# Designing a minibinder against a deazaflavin-dependent nitroreductase

The target is a deazaflavin-dependent nitroreductase from Microbacteriaceae.

Target sequence: MNDRPDLPPLLKYGNAAVKLLNRLGVPAGPPRILTVRGRVSGQPRSTPVSIVTLEGARYVVAGRRMEWVKNVRAAGEGEIQRGRRRERVAFTELPEEQRAPVLRAYWHQHSQGRKVAARIFEAGENAGPDDFAAAAPRCAVFQLATINLDS

Starting binder sequence: MESSLSAEDDEDSREALANAVVAAVMYIEARREARRSGGDPDAREQVRYAASDLRDTLLAFDPRFLRRFRRVMRGYPGAGDLLDRVLASLQ

A model of the two together, with the target as the first chain:
């Protein structure tokens, strides 16, 4: 797979979310959508993600049961789309001992999603940042690196 | 002023709500494509993938947040019937 054609833009999903939230007076920027090939079908599979930034690097975090984790492990690469911006990325999975700082940063950076994330990461209902960090063994954490396709 | 204390209520999970809306639209559109395609196996797999993603997202919502999600989704054409199905499946 040396050429991943631009998948049909999934802008309608992000546009729908922004339009619906803005209509109700809840301002939102475009969501980030990760697209990875499915490990069985080879077809593109998309999911919204939250990106964690820590010391200049970017990460995505998932509970280990989420389907997109299995696809990321198999494919090793994917695409992040925000609005009209597209970025090809490679994934590097962090070993367990390196996950906790990323989970703590997640709690601080994604305060609007803490309740949902706490359930997904199995960190406890009223989880604080230490609880997120303690969930590291039950999570998958991937560092993102931009793939600049040679032109 | 302690700006962090001025928002003493849980700030709505705005990011989580936006992500839930994306997941819901993906599910609705996957269902439509599967019906249009006569149940094509790849389309059915996309429905299962999108349903799993949406279920995982919505299972984390408390009832107040689910009501807010429902209110937002009423604005998406054709969402009503599918939303009721998804919420029933969480029981």
């Amino acid at each position: 797979m040396n050429d991943r054609p631009d998948l049909p833009p999934l802008l309608k999903y992000g546009n729908a979310a922004v339009k619906l939230l803005n209509r109700l007076g809840v301002p939102a920027g475009p969501p980030r959508i990760l697209t990875v090939r499915g490990r069985v079908s080879g077809q593109p599979r998309s999911t919204p993600v939250s990106i964690v930034t820590l010391e200049g690097a970017r990460y995505v975090v998932a509970g280990r049961r989420m389907e997109w984790v299995k696809n990321v492990r198999a494919a090793g690469e994917g695409e992040i789309q925000r609005g009209r911006r597209r970025e090809r990325v490679a994934f590097t999975e962090l070993p367990e001992e390196q996950r906790a700082p990323v989970l703590r940063a997640y709690w601080h950076q994604h305060s609007q999603g803490r309740k949902v994330a706490a359930r997904i990461f199995e960190a406890g209902e009223n989880a604080g940042p230490d609880d997120f960090a303690a969930a590291a063994p039950r999570c998958a954490v991937f560092q993102l690196a931009t793939i600049n396709l040679d032109s | 002023m302690e700006s962090s204390l001025s928002a003493e209520d849980d700030e709505d999970s705005r990011e989580a709500l936006a992500n839930a809306v994306v997941a819901a639209v993906m599910y609705i559109e996957a269902r439509r494509e599967a019906r249009r395609s006569g149940g094509d196996p790849d389309a059915r797999e996309q429905v299962r993938y999108a349903a799993s993603d949406l279920r995982d997202t919505l299972l984390a919502f408390d009832p107040r947040f689910l009501r807010r999600f429902r209110r937002v989704m009423r604005g998406y054409p054709g969402a009503g019937d599918l939303l009721d199905r998804v919420l029933a499946s969480l029981q």

All the structures and binding effects described here are computed predictions, and none has been measured.

## R14M/E45K

In the starting design, our current lead, binder R14 rests against target V26, and binder E45 grazes target R45. Is the R14M/E45K variant predicted to bind more tightly?

No, predicted binding is weaker, so the lead stays. The variant has no reliable pose from which to read contacts. Lysine puts a positive charge near the target's arginine, which may be unfavorable, but its effect cannot be separated from that of R14M.

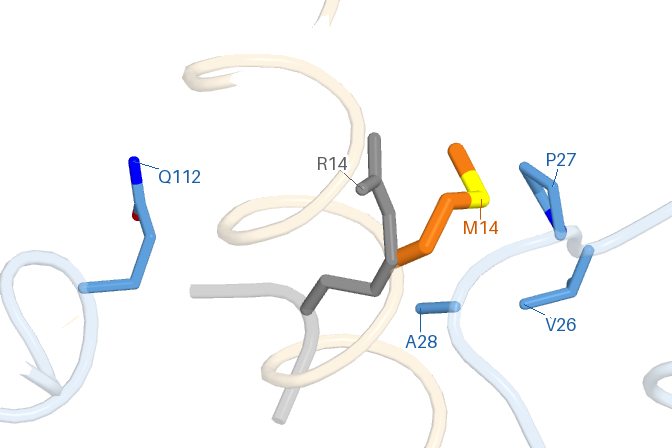
R14M is shown near target V26, P27, A28 and Q112, with the old side chain gray, the new one orange and target residues blue. Here and below, any dashes link polar atoms that lie close in one sampled model; only those that persist from model to model count as bonds in the text.

## M26Y/D42W/D56N

Binder M26 lies against target Y13, S46 and T47. On the binder's third helix, D42 brushes target S41, Q43 and R45, while D56 brushes target M66 and I120. If we introduce M26Y/D42W/D56N, does predicted binding go down?

Yes, it drops, and the design is set aside. No convincing placement on the target emerges. Two bulky rings might crowd the interface, or the two lost negative charges might matter, but no single substitution can be blamed.

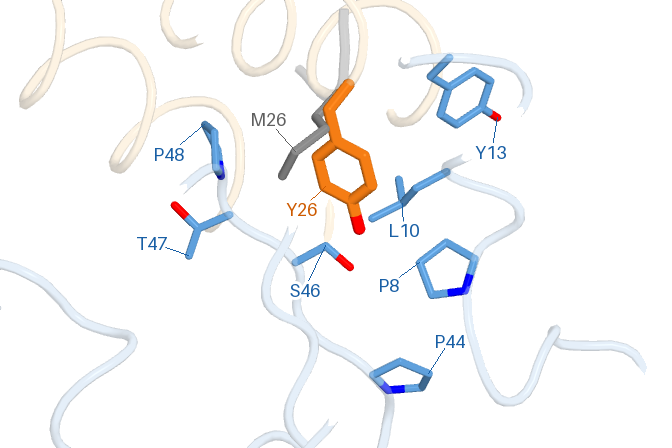
M26Y is shown with target residues including Y13, S46, T47 and P48.

## R32A/Y49N

Binder R32, on the second helix, has no lasting contact with the target. Binder Y49, on the third, leans on target R45 and E67. Is R32A/Y49N predicted to be better, worse or the same as the current lead?

Worse, so we keep the starting design. The pose is again uncertain. Y49N is the more natural suspect, since a small amide cannot cover the surface that a tyrosine ring does, though R32A could contribute indirectly.

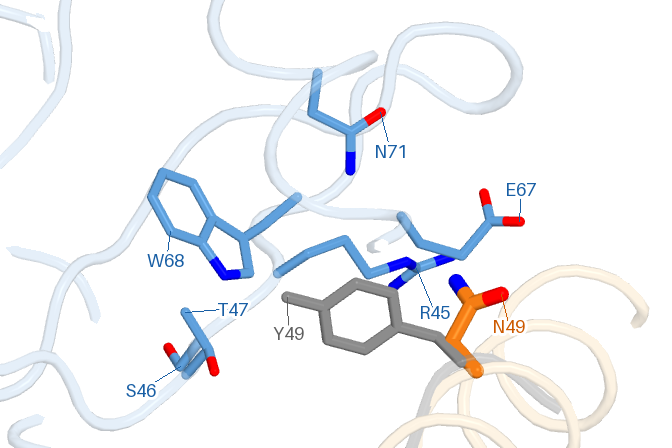
Y49N is shown near target R45, E67 and W68, with the variant laid onto the earlier design's pose.

## N19Q

Binder N19 sits on the second helix, against target P48. Glutamine keeps its amide and adds one carbon of reach. Does the N19Q variant bind more tightly in the prediction?

Yes, it does, and it becomes the current lead. Q19 stays against target P48 and adds a hydrogen bond to target S50, which suggests that the longer side chain reaches a partner the shorter one missed.

The pose also shifts, so that bond may not be the whole explanation. Binder R14 gains a hydrogen bond to the backbone of target G25, binder E15 meets target Q112, and binder L17 moves from target L21 to L24. Binder V21 and M26 lose contact with target A17 and Y13, respectively.

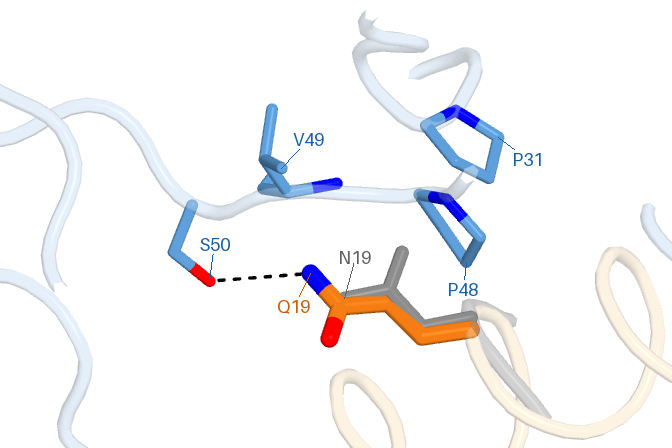
N19Q is shown with target P31, P48, V49 and S50.

## A18L/E45D

Binder A18, on the second helix, only skims target L21, L24, V26 and P31. Binder E45, on the third, makes slight contact with target R45. With A18L/E45D in place, does predicted binding fall?

No, it rises by a large margin, and this design takes over as the current lead. L18 nestles against target A17, L21, A28 and P31, while D45 forms a salt bridge with target R45. Binder V21 regains target A17 but leaves L20, and binder R14 trades its bond to target G25 for contact with V26 and Q112.

Leucine probably fills a hydrophobic space that alanine left open, and the shorter aspartate may hold its charge in a better position. Because the two arrive together, we cannot divide the credit.

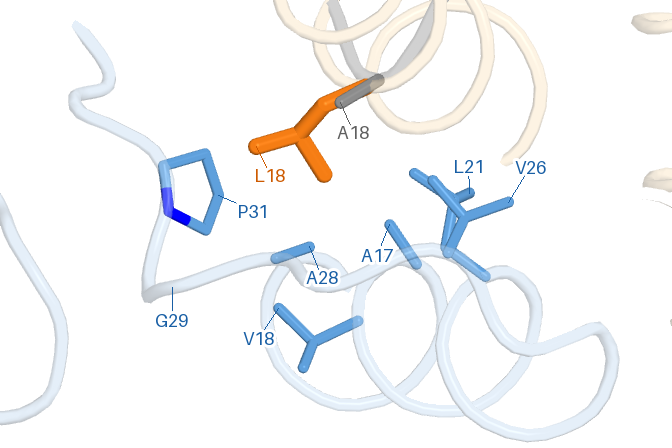
A18L is shown among target A17, V18, L21, A28 and P31.

## R14S

Binder R14 now lies along target V26, P27 and Q112, and its hydrogen bonds to Q112 include one between the two backbones. How does R14S compare with the current lead in predicted binding: better, worse or the same?

About the same, so R14 stays. Serine gives up the packing but still forms a hydrogen bond to target Q112, and binder L18 picks up target V18. The long arginine seems dispensable in this lead, however well connected it looks.

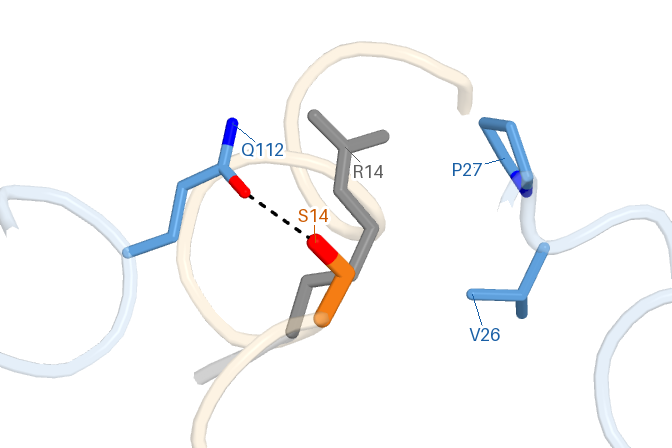
R14S is shown beside target V26, P27 and Q112.

## M1S/V25I/F65L

Binder M1 makes no consistent contact with the target. Binder V25, on the second helix, touches target Y13, and binder F65, on the fourth, rests on target V116. Should we expect M1S/V25I/F65L to bind more tightly than the current lead?

Yes, predicted binding improves, and all three substitutions are carried forward. I25 keeps target Y13 and extends to A16 and A17. L65 only grazes target V116, and S1 stays clear of the interface. Binder L18 gains target V18, while binder V22 loses target A17 and binder Y49 loses a hydrogen bond to the backbone of target S46.

Isoleucine's extra carbon plausibly covers more of the target's nonpolar helix face, although no design tests V25I alone.

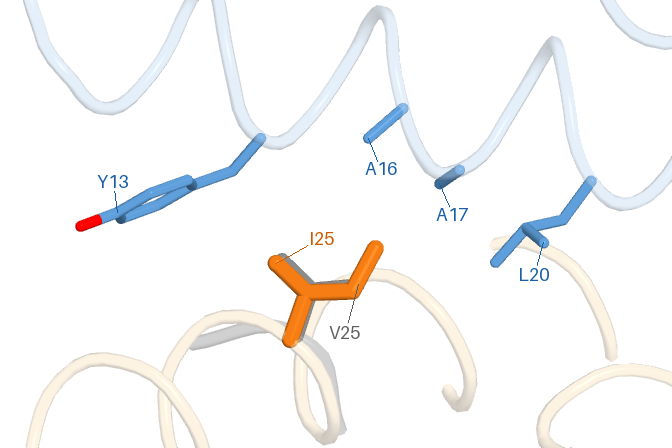
V25I is shown with target Y13, A16, A17 and L20.

## D10K/E11H

On the binder's first helix, D10 has no regular partner on the target, while E11 forms a hydrogen bond to target Q112. Does replacing both acids through D10K/E11H lower predicted binding?

No, it holds steady, and the lead is unchanged. K10 finds no partner either, and H11 just brushes target Q112. Binder R14 gains a hydrogen bond to the backbone of target P27, and binder R71 meets target L24. Either these gains offset the lost bond, or that bond contributes little.

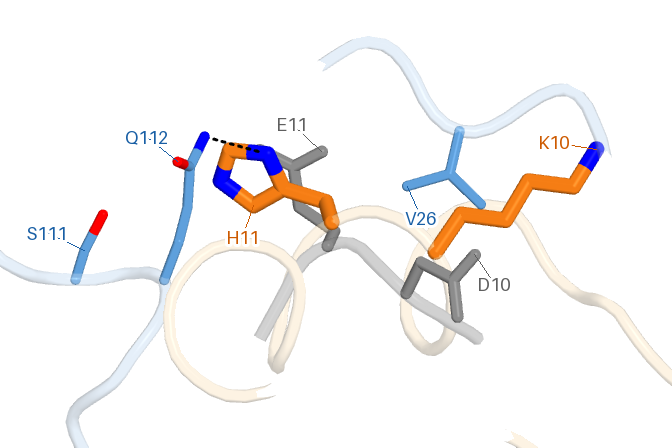
E11H and D10K are shown with target V26, S111 and Q112.

## A23P/D45N/F61Y

Binder A23 sits within the second helix against target P48, and binder D45 makes the salt bridge with target R45. Binder F61, in a loop, contacts target V116. Does A23P/D45N/F61Y come out better, worse or the same in the prediction?

Far worse, with no dependable pose, so the lead stays. Each substitution offers a possible cause. Proline lacks the backbone hydrogen a helix needs and may distort the one carrying many of the contacts. Asparagine removes the salt bridge's negative charge, and tyrosine brings a hydroxyl to a hydrophobic contact. This design cannot tell us which matters most.

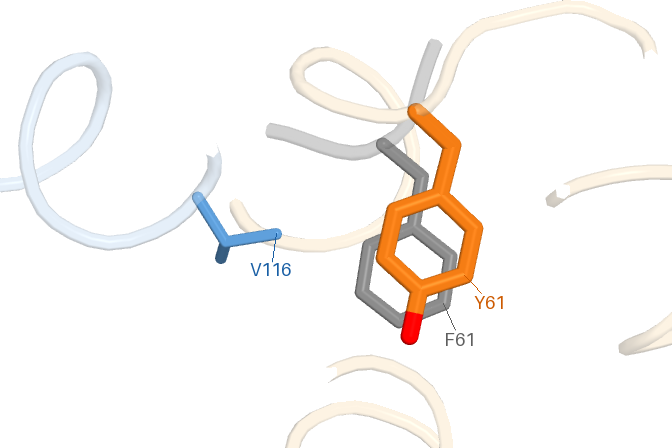
F61Y is shown next to target V116.

## E11H

Here the only residue replaced is binder E11, with its hydrogen bond to target Q112. Is E11H on its own predicted to bind more tightly than the current lead?

No, predicted binding is essentially unchanged, and E11 is retained. The histidine lies against target Q112 without the hydrogen bond. That bond appears to be worth no more than the simple contact replacing it.

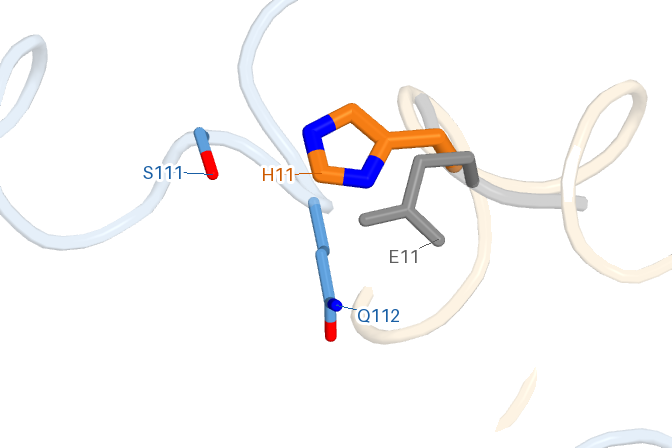
E11H is shown with target S111 and Q112.

## E11H/D53N/R68F

Binder E11 bonds to target Q112, and binder D53, on the third helix, forms a hydrogen bond to target T47. Binder R68, on the fourth, skims target V26. If we make E11H/D53N/R68F, is binding expected to drop?

No, it stays about level in the prediction, and we keep the lead. H11 rests on target Q112, N53 loses the bond and only brushes target S46, T47 and W68, and F68 settles against target L24 and V26. Other contacts reshuffle: binder M26 gains target I33, for example, while binder A16 loses its backbone bond to target Q112.

The new hydrophobic contact may compensate for the lost polar ones, or none may matter much.

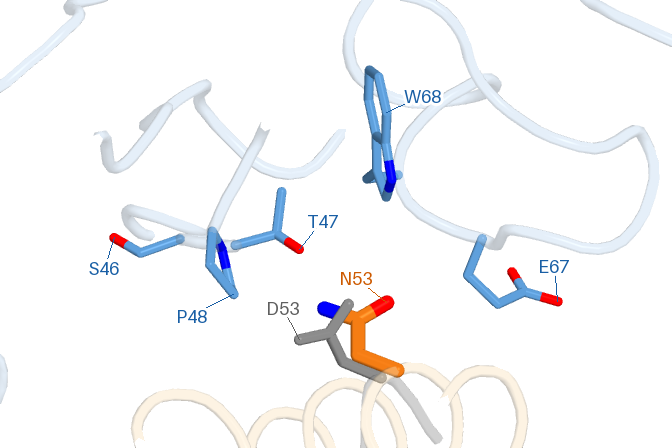
D53N is shown with target S46, T47, P48, E67 and W68.

## E11H/S13N

Binder S13 lies in the loop before the second helix and lightly touches target Q112, the hydrogen-bond partner of binder E11. Is predicted binding for E11H/S13N better, worse or the same?

The same, so neither substitution is kept. H11 grazes target Q112, and N13 grazes Q112 and K115. Binder R14 exchanges its packing against target P27 for a hydrogen bond to that residue's backbone. Such glancing contacts probably bury too little surface to make a difference.

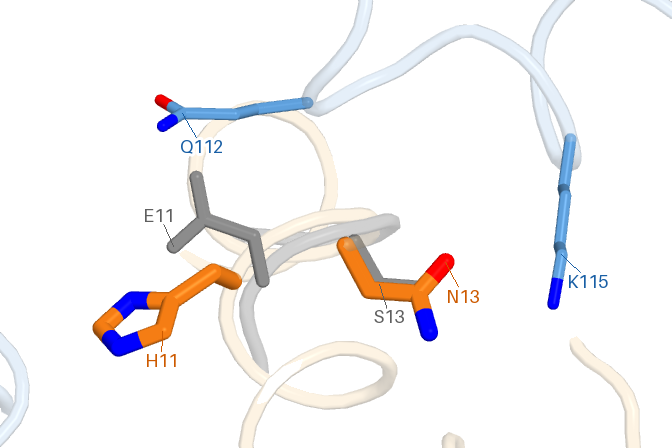
E11H and S13N are shown near target Q112 and K115.

## D12E

In the same loop, binder D12 makes faint contact with target S111, Q112, G113 and R114. Does lengthening it with D12E give tighter predicted binding?

No, there is essentially no change, and the lead stands. E12 forms a backbone-to-backbone hydrogen bond with target G113. That bond does not use the longer side chain, and it may reflect only a small adjustment of the loop.

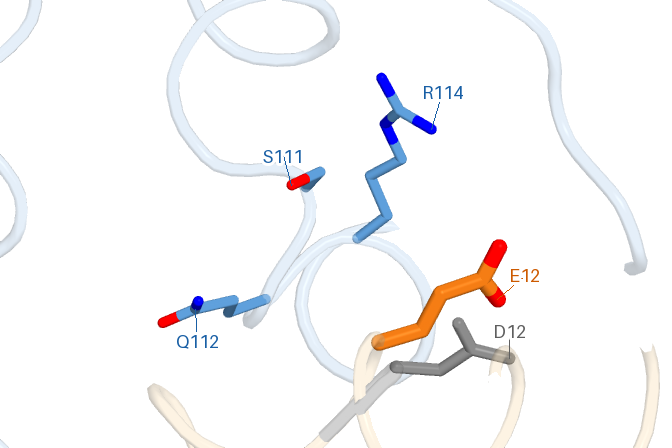
D12E is shown with target S111, Q112 and R114.

## D10K

Binder D10 has no stable contact with the target. If we reverse its charge with D10K alone, does computed binding go down?

No, it holds steady, and D10 stays. Lysine makes no stable contact either, which suggests that the target is largely indifferent to charge at this position.

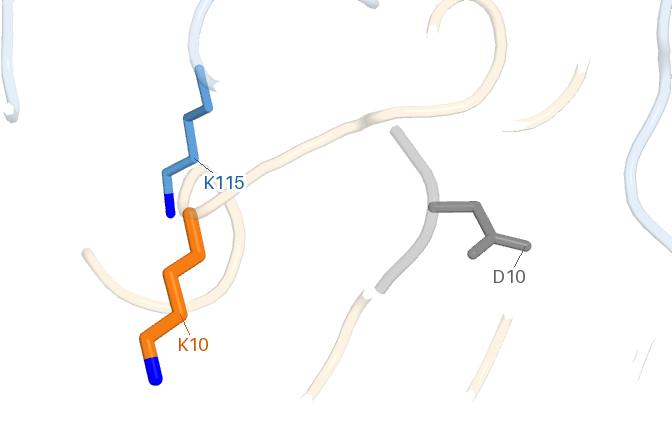
D10K is shown with target K115, with the old binder laid onto the new pose.

## S13N

Binder S13 just reaches target Q112. Is S13N by itself predicted to be better, worse or the same as the current lead?

About the same, and it is not adopted. N13 brushes target Q112, K115 and V116, and binder R14 again bonds to the backbone of target P27. As with E11H/S13N, extra light contacts at this edge seem to add little.

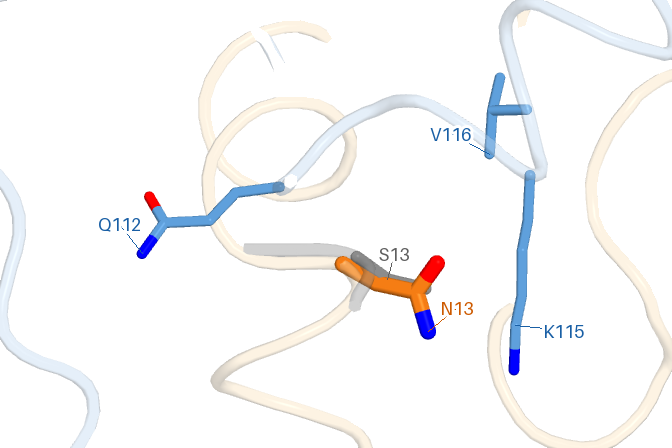
S13N is shown near target Q112, K115 and V116.

## The resulting design

The best design overall carries M1S/A18L/N19Q/V25I/E45D/F65L. It is predicted to bind far better than the starting design, and its modelled interface is confident.

Final binder sequence: SESSLSAEDDEDSREALLQAVVAAIMYIEARREARRSGGDPDARDQVRYAASDLRDTLLAFDPRLLRRFRRVMRGYPGAGDLLDRVLASLQ

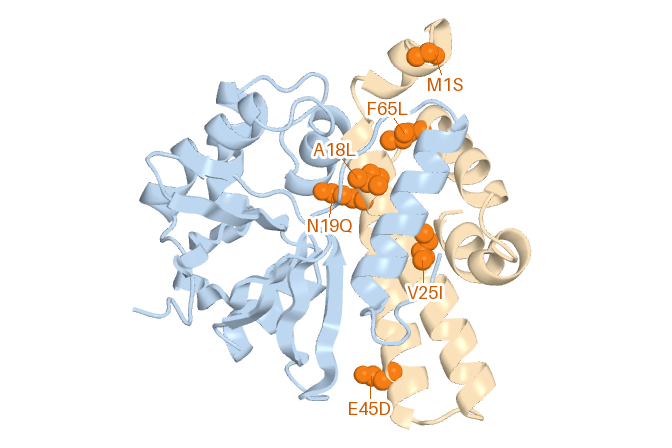
The whole final complex is shown with the target pale blue, the binder pale orange and the side chains that differ from the start as orange spheres.

## What this target wants from a binder

The predictions favor a second helix that fits closely against the target's nonpolar surface. Binder L18 and I25, both branched and hydrophobic, cover the target helix from Y13 to L21 along with V21, while binder V22 meets target P31, I33 and P48. Position 19 favors an amide long enough to reach target S50, and N19Q is the one improvement traced to a single substitution. Binder E15 adds hydrogen bonds to target S50 and H110.

On the third helix, the favored design pairs an aspartate at 45 with target R45 and lays Y49 against target R45 and E67. Further along, binder A60 and F61 cover target V116, and binder D62 forms a salt bridge with target K115.

The predictions argue for caution with a lysine or neutral amide at binder position 45, a proline at 23, large rings at 26 and 42, a small residue at 49 and a hydroxyl at 61. Each appears only in combination with other substitutions, so these remain suspects. Binder positions 10 to 14 tolerate the single substitutions tried but show no predicted gain from them.